A lone tryptophan, the only one in its sequence, marks one edge of the binding site on the target, a bacterial GIY-YIG domain-containing protein. The site also takes in helical residues, strands rich in aromatic side chains and both ends of the chain. The binder was an antibody Fv, numbered here sequentially along each chain. All structures and effects on binding were computed, and none was tested by experiment.

Target sequence: MKKFYFYILRCKDSTLYCGSTNNTKNRIKRHNAGHGSIYVRAHGGGEMVYFESYPTLAEAMRREVEVKKWTRQKKENLIKAFKL

Starting binder: VH: DVQLQESGPSLVKPSQTLSLTCSVTGDSVSRGFWSWIRKFPGNRLEYMGYVDFDGRTYYNPSLKSRISITRDTSKNQYYLDLNSVTTEDTATYYCANFNGVYWGQGTLVTVSA VL: DIVLTQSPATLSVTPGNSVSLSCRASQSVDTLLHWYQQKSHESPRLLIKYASTLQSGIPSRFRGRGRGTRFRLSINSVETEDFGMYFCQQILDRPRTFGGGTKLEIK

Modelled complex:
Amino acid sequence: MKKFYFYILRCKDSTLYCGSTNNTKNRIKRHNAGHGSIYVRAHGGGEMVYFESYPTLAEAMRREVEVKKWTRQKKENLIKAFKL
Amino acid sequence: DVQLQESGPSLVKPSQTLSLTCSVTGDSVSRGFWSWIRKFPGNRLEYMGYVDFDGRTYYNPSLKSRISITRDTSKNQYYLDLNSVTTEDTATYYCANFNGVYWGQGTLVTVSA
Amino acid sequence: DIVLTQSPATLSVTPGNSVSLSCRASQSVDTLLHWYQQKSHESPRLLIKYASTLQSGIPSRFRGRGRGTRFRLSINSVETEDFGMYFCQQILDRPRTFGGGTKLEIK
Repeated sequence: MKKFYFYILRCKDSTLYCGSTNNTKNRIKRHNAGHGSIYVRAHGGGEMVYFESYPTLAEAMRREVEVKKWTRQKKENLIKAFKL
Repeated sequence: DVQLQESGPSLVKPSQTLSLTCSVTGDSVSRGFWSWIRKFPGNRLEYMGYVDFDGRTYYNPSLKSRISITRDTSKNQYYLDLNSVTTEDTATYYCANFNGVYWGQGTLVTVSA
Repeated sequence: DIVLTQSPATLSVTPGNSVSLSCRASQSVDTLLHWYQQKSHESPRLLIKYASTLQSGIPSRFRGRGRGTRFRLSINSVETEDFGMYFCQQILDRPRTFGGGTKLEIK
């Protein structure tokens, strides 16, 4: 069935962007083509460095809201743990 | 070097709770994603769930009402509890880090009367 | 859940020959697929991560390819130590799922 994703992009200037989507590959393409977030466009596009799938968009968005409140270091810790 | 080791009983009776410990050395359970995976007779692997660096858990929906994964950061251990087991839960149980680079040796748990 | 179908179920080979193992996903997983080897009485061993990246310490005779729904693991010039089970795993969706495995055995 259809899945939804919370994700983190690392932009080319090393800033981090949090978002939610139903298609990570298409969303990355849209960000990098300048059709996504104004934030990602201003920071030169990005690479997806973290993701989690959810059964519903609402769950993915709740995770997005939570993680957006984190310090930079805590977000980096999540990314590092994911890539171990 | 990161090392994981499972411990717990090898025999559990039906309807009881299967409880296993994974002891981790070489890294902190507070900094990673730590998984439980089992292999049934017949070589089928099942991803059971994980606990993340922040203490959040994810459980396979097939097990959601029966499974609990917890951790003790002071002992650098994480745990599997599987409630209400049946003979269909007989399997080799592994702890592993999230990306599958480090695995315990596995422990066979047999569920029988 | 994303279903991974591995074929063949069993592959018999004479050492020195090359083989290719197949993994097909029920929906696209992009490159988010790992390959594991498991010999008798051992834990799984990560061979290939992200479809094509060789894990540190794995011999270069192992090679992964694929994107989307179709993936292959190749073993060039099979050695006697390579016999055992091979599993693919998708890591896009939760729960992460494994293929049913391919048994590589001596012919």

At each step, a script made substitutions in the best design so far, called the reference, and the variant was compared with it.

With heavy-chain R31Y and light-chain L92Q, the binder was predicted to hold the target far less firmly. Arg31 had only grazed target Ala81 and Leu84, while Leu92, in CDR-L3, had packed against target Tyr5. A polar amide may suit that aromatic neighbor poorly, but the variant had no reliable pose in which to check.

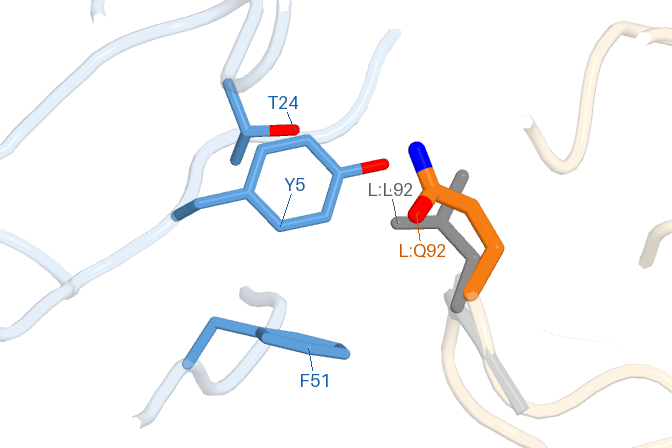
Light-chain L92Q, overlaid on the reference pose near target Tyr5, Thr24 and Phe51, with the old side chain gray, the new one orange and target residues blue. The close-ups each come from a single predicted structure, whose polar contacts are dashed; the text goes by what most predictions agree on, which may be fewer bonds.

With heavy-chain N97H and light-chain L92F, predicted binding came out far weaker than for the reference. Asn97, in CDR-H3, had scarcely reached target Leu84. Phenylalanine kept position 92 hydrophobic, so its shape or the larger histidine may have been the obstacle; the uncertain pose left this open.

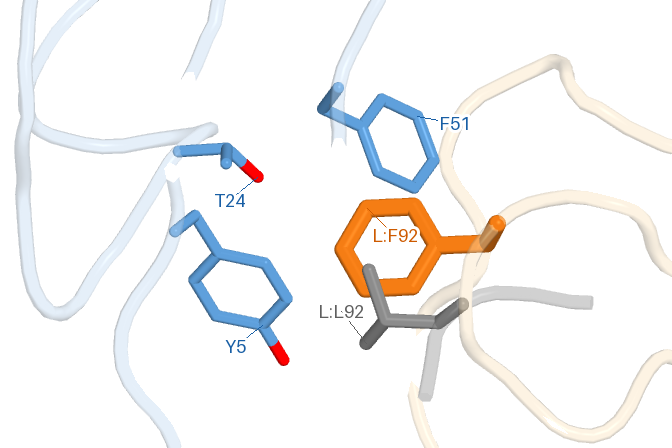
Light-chain L92F beside target Tyr5, Thr24 and Phe51.

Light-chain I91A and D93I gave a variant expected to bind much more loosely, with no dependable pose. Ile91 had brushed target Phe51, whereas Asp93 had packed against target Lys3 and hydrogen-bonded to Tyr5. An isoleucine side chain cannot make that bond.

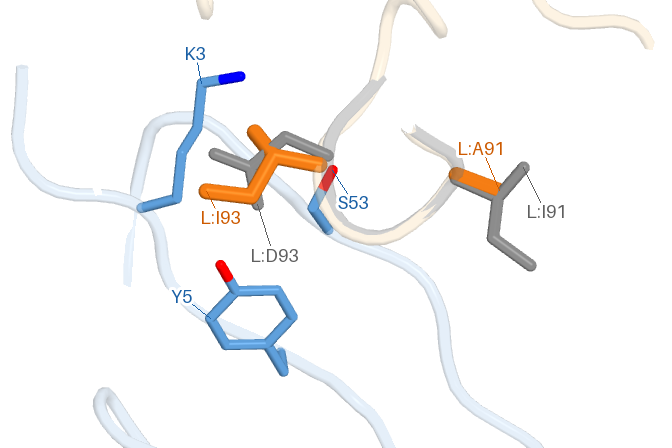
Light-chain I91A and D93I, overlaid on the reference pose near target Lys3, Tyr5 and Ser53.

With light-chain S28N and L32I, both in CDR-L1, the modeled binder held the target more firmly. Ser28 had made no lasting contact, but Asn28 packed against target Lys25 and hydrogen-bonded to it through the backbone. Ile32 rested on target Phe51 as leucine had, and light-chain Arg67 no longer lay near the like charge of Lys25. The new contact and reduced repulsion may both have helped, though neither substitution was tested alone. This variant became the reference.

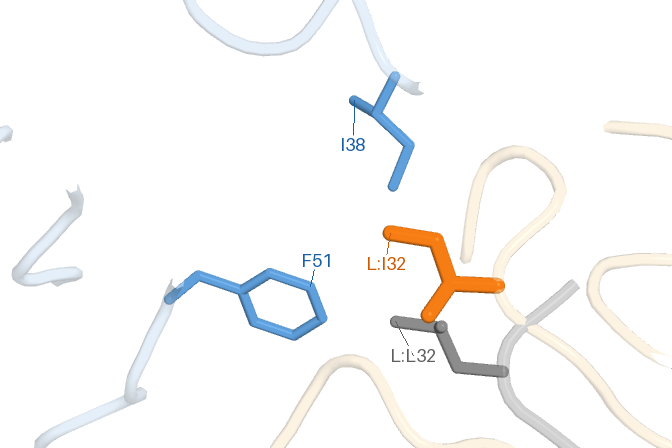
Light-chain L32I beside target Ile38 and Phe51.

With heavy-chain F33I and light-chain L92W, computed binding came out far weaker. Phe33, in CDR-H1, had lain against target Tyr50, Leu78, Ala81 and Phe82, and Leu92 in the new reference touched both Tyr5 and Phe51. Isoleucine might underfill the first patch and tryptophan crowd the second, although no trustworthy pose emerged.

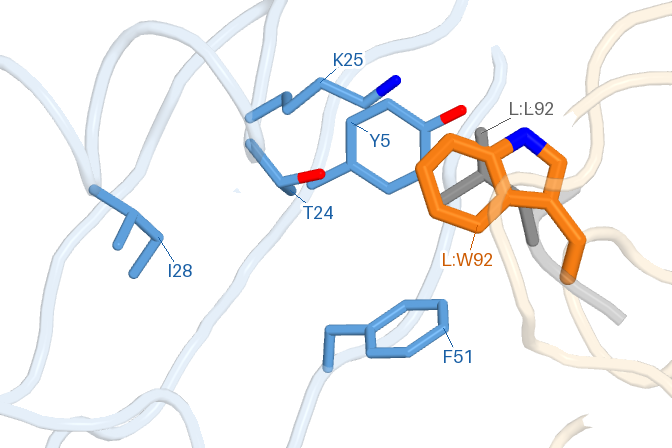
Light-chain L92W among target Tyr5, Lys25, Ile28 and Phe51.

Heavy-chain F53M with light-chain D93H was predicted to bind much more loosely and could not be placed with confidence. Phe53, in CDR-H2, had packed against target Trp70, Lys74, Asn77, Leu78 and Ala81. Flexible methionine lacks a flat face for such a surface, and histidine may not reproduce the bond from Asp93 to target Tyr5.

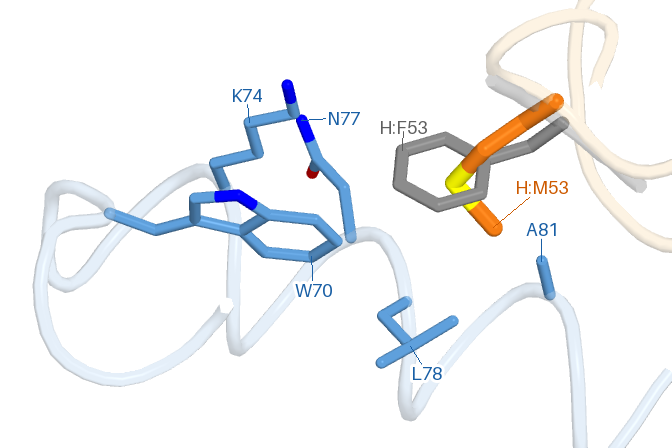
Heavy-chain F53M, overlaid on the reference pose near target Trp70, Lys74, Asn77, Leu78 and Ala81.

With heavy-chain D54G and N99Y, the binder was expected to hold the target far less firmly, and its pose was unresolved. Asp54 had formed a salt bridge with target Lys74, despite lying near Glu66. Asn99 had hydrogen-bonded to the backbone of target Phe82, Lys83 and Leu84. Glycine removed the charge, and tyrosine was probably too long to replace the compact amide.

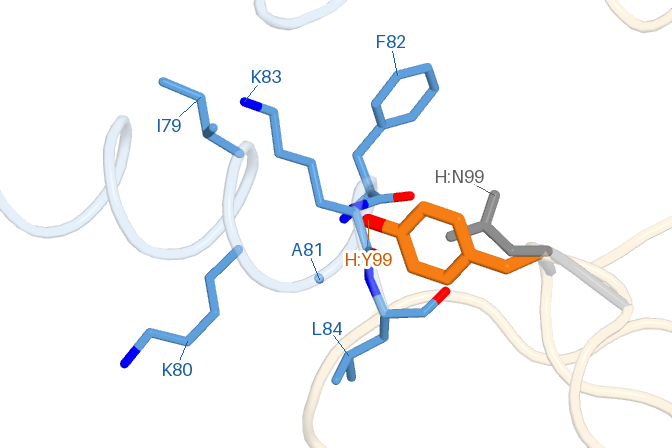
Heavy-chain N99Y, overlaid on the reference pose near target Phe82, Lys83 and Leu84.

With heavy-chain F98Y and light-chain D93Q, predicted binding fell far below that of the reference. Phe98 had packed against target Phe82, where an added hydroxyl might be hard to bury. Glutamine lengthened and neutralized the side chain facing target Lys3 and Tyr5. Without a credible pose, these modest changes did not clearly explain so large a loss.

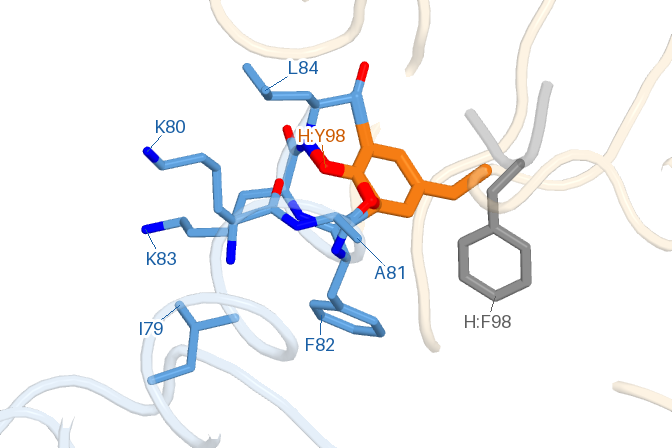
Heavy-chain F98Y beside target Ala81, Phe82, Lys83 and Leu84.

Heavy-chain R56Q and N97D produced much looser binding in the prediction, and no settled pose. Arg56, in CDR-H2, had formed a salt bridge with target Glu52, hydrogen-bonded to Tyr54 and packed against Arg63 despite their like charges. Glutamine lacks its reach and charge, while Asp97 may have put an acid near the target's terminal carboxylate.

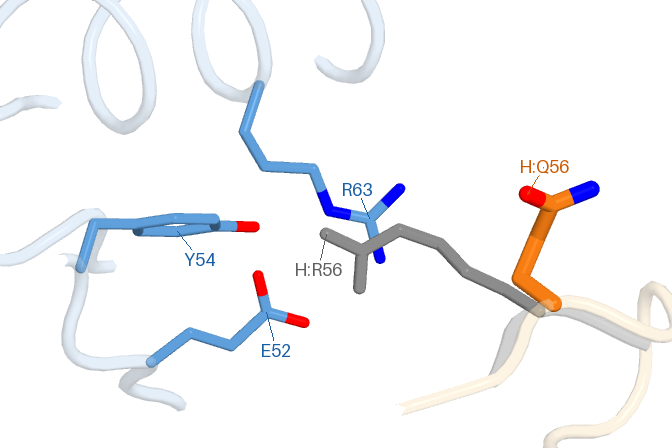
Heavy-chain R56Q, overlaid on the reference pose near target Glu52, Tyr54 and Arg63.

With light-chain N28F and L92Q, the binder's computed hold was far less firm and its placement doubtful. Phenylalanine could in principle keep the backbone bond from position 28 to target Lys25, but its bulk might shift the loop. Glutamine again replaced a hydrocarbon contact with target Tyr5 and Phe51.

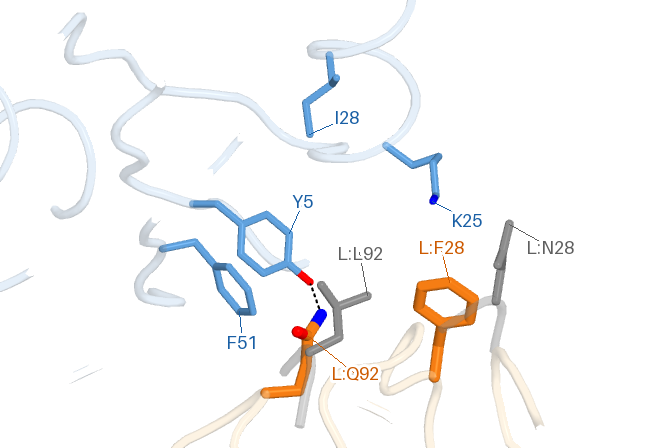
Light-chain N28F and L92Q near target Tyr5, Lys25, Ile28 and Phe51.

With heavy-chain R31W and light-chain L92I, modeled binding came out far weaker, without a reliable pose. Tryptophan put a large ring where arginine had barely met the target. Isoleucine kept the size of Leu92 but branches nearer the backbone, which may have altered its fit against target Tyr5 and Phe51.

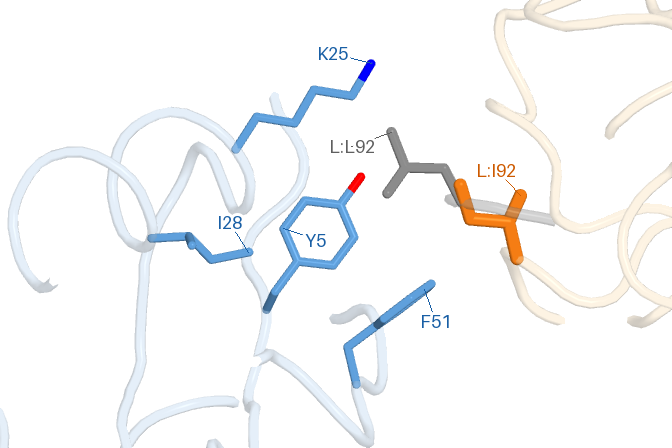
Light-chain L92I near target Tyr5, Lys25, Ile28 and Phe51.

Heavy-chain D54S with light-chain P95F was expected to bind far more loosely, and its pose was uncertain. Serine, like glycine, could not keep the salt bridge to target Lys74. Pro95 had only skimmed target Lys3, but its ring may have held CDR-L3 in shape.

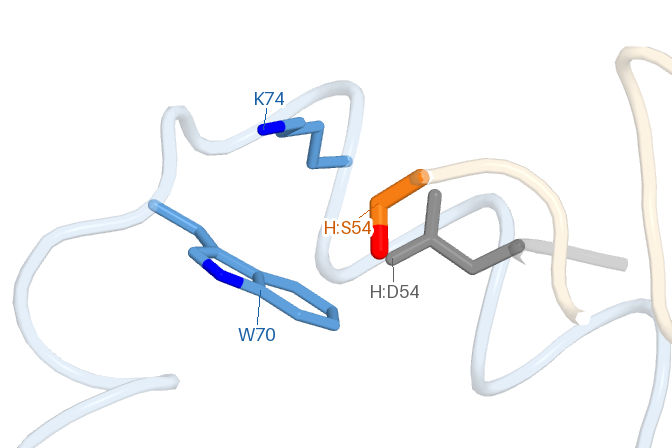
Heavy-chain D54S beside target Trp70 and Lys74.

With heavy-chain F53K and light-chain L92I, the binder was predicted to hold much less firmly and lacked a convincing pose. Lysine removed the ring that had lain against target Trp70 and Leu78, and would bring a positive charge near Lys74. The share due to isoleucine remained unknown.

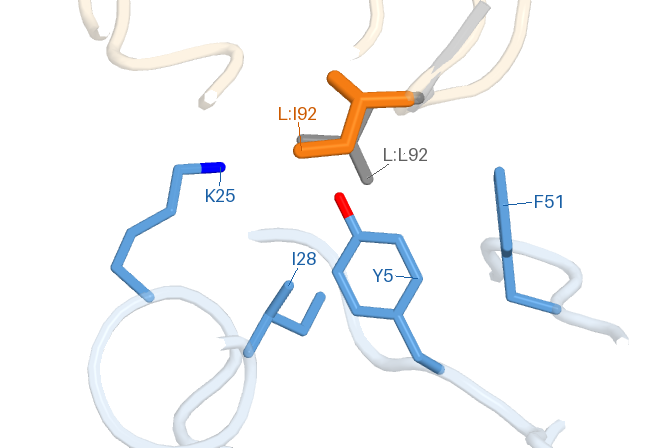
Light-chain L92I, overlaid on the reference pose near target Tyr5, Lys25, Ile28 and Phe51.

With heavy-chain F33L and light-chain R94Y, computed binding came out far weaker and the pose was indeterminate. Leucine, like isoleucine, offered no ring to the patch around target Tyr50 and Phe82. Arg94 had bonded through its backbone to target Lys3 and Ser53, and also to the backbone of Ser53, an arrangement tyrosine may have disturbed.

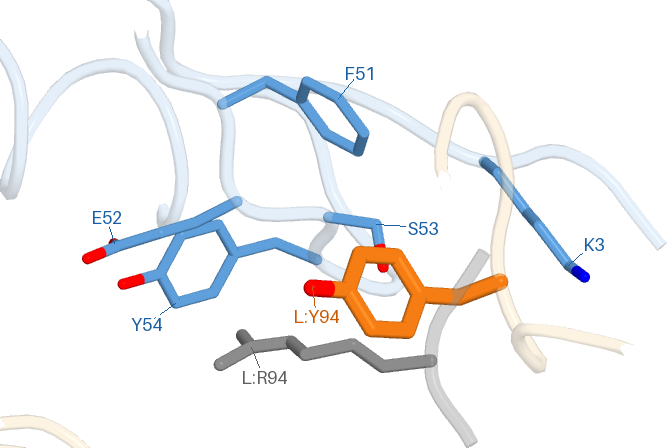
Light-chain R94Y near target Lys3, Phe51, Ser53 and Tyr54.

Heavy-chain F53M and R56E gave far looser predicted binding, with no secure pose. Methionine again removed the ring beside target Trp70. Glutamate might have suited target Arg63, but it would turn the salt bridge with Glu52 into a repulsion.

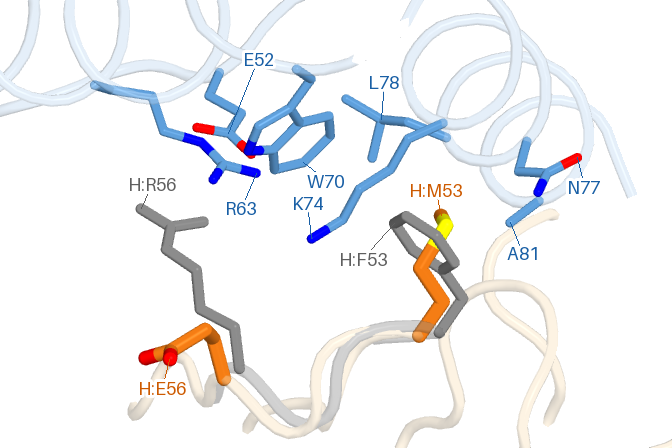
Heavy-chain F53M and R56E, overlaid on the reference pose near target Glu52, Arg63, Trp70 and Lys74.

With heavy-chain D27K and light-chain Y50D, the modeled binder held the target more firmly. Asp27, in CDR-H1, had barely reached target Leu84; Lys27 packed against it, and heavy-chain Trp34 gained contact with it too. Lysine's longer, positive side chain may suit the end of the target chain, though no salt bridge appeared. Position 50, in CDR-L2, made no steady contact before or after, so the contacts did not reveal its role. Both substitutions were kept.

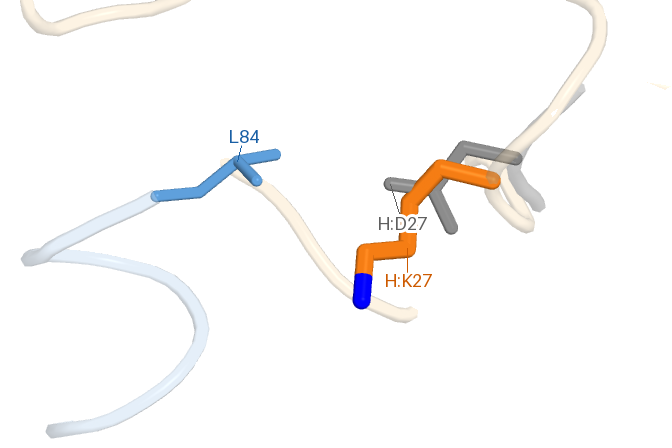
Heavy-chain D27K beside target Leu84.

That variant was the best overall, carrying heavy-chain D27K and light-chain S28N, L32I and Y50D. It was predicted to bind far better than the starting design, with moderate confidence in its interface. In this model heavy-chain Asn97 also hydrogen-bonded to the backbone of target Leu84, while the contact between light-chain Asn28 and target Lys25 was no longer evident.

Final binder: VH: DVQLQESGPSLVKPSQTLSLTCSVTGKSVSRGFWSWIRKFPGNRLEYMGYVDFDGRTYYNPSLKSRISITRDTSKNQYYLDLNSVTTEDTATYYCANFNGVYWGQGTLVTVSA VL: DIVLTQSPATLSVTPGNSVSLSCRASQNVDTILHWYQQKSHESPRLLIKDASTLQSGIPSRFRGRGRGTRFRLSINSVETEDFGMYFCQQILDRPRTFGGGTKLEIK

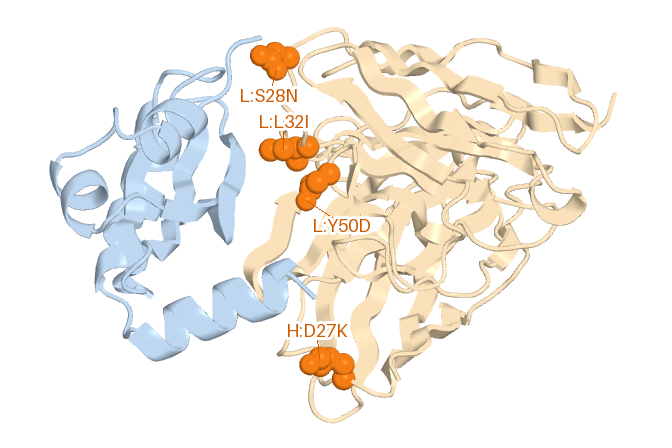
The final complex, with the target pale blue, the binder pale orange and side chains that differ from the start as orange spheres.

The predictions favored aromatic rings at heavy-chain 33, 53 and 98, covering the target surface from Tyr50 and Trp70 to Leu78 and Phe82. They favored an acid at heavy-chain 54 for target Lys74, an arginine at 56 for Glu52 and Tyr54, and small amides at 97 and 99 for the target's terminal backbone. On the light chain, they favored aliphatic Ile32 and Leu92 against target Phe51 and Tyr5, with Asp93 and Arg94 supplying hydrogen bonds.

Because substitutions always came in pairs, these preferences remained inferences. The changes to avoid appeared to be removing those rings, neutralizing or reversing those charges, and reshaping CDR-L3. Predicted gains came with changes at the margins, near target Lys25 and Leu84, that left the central contacts in place.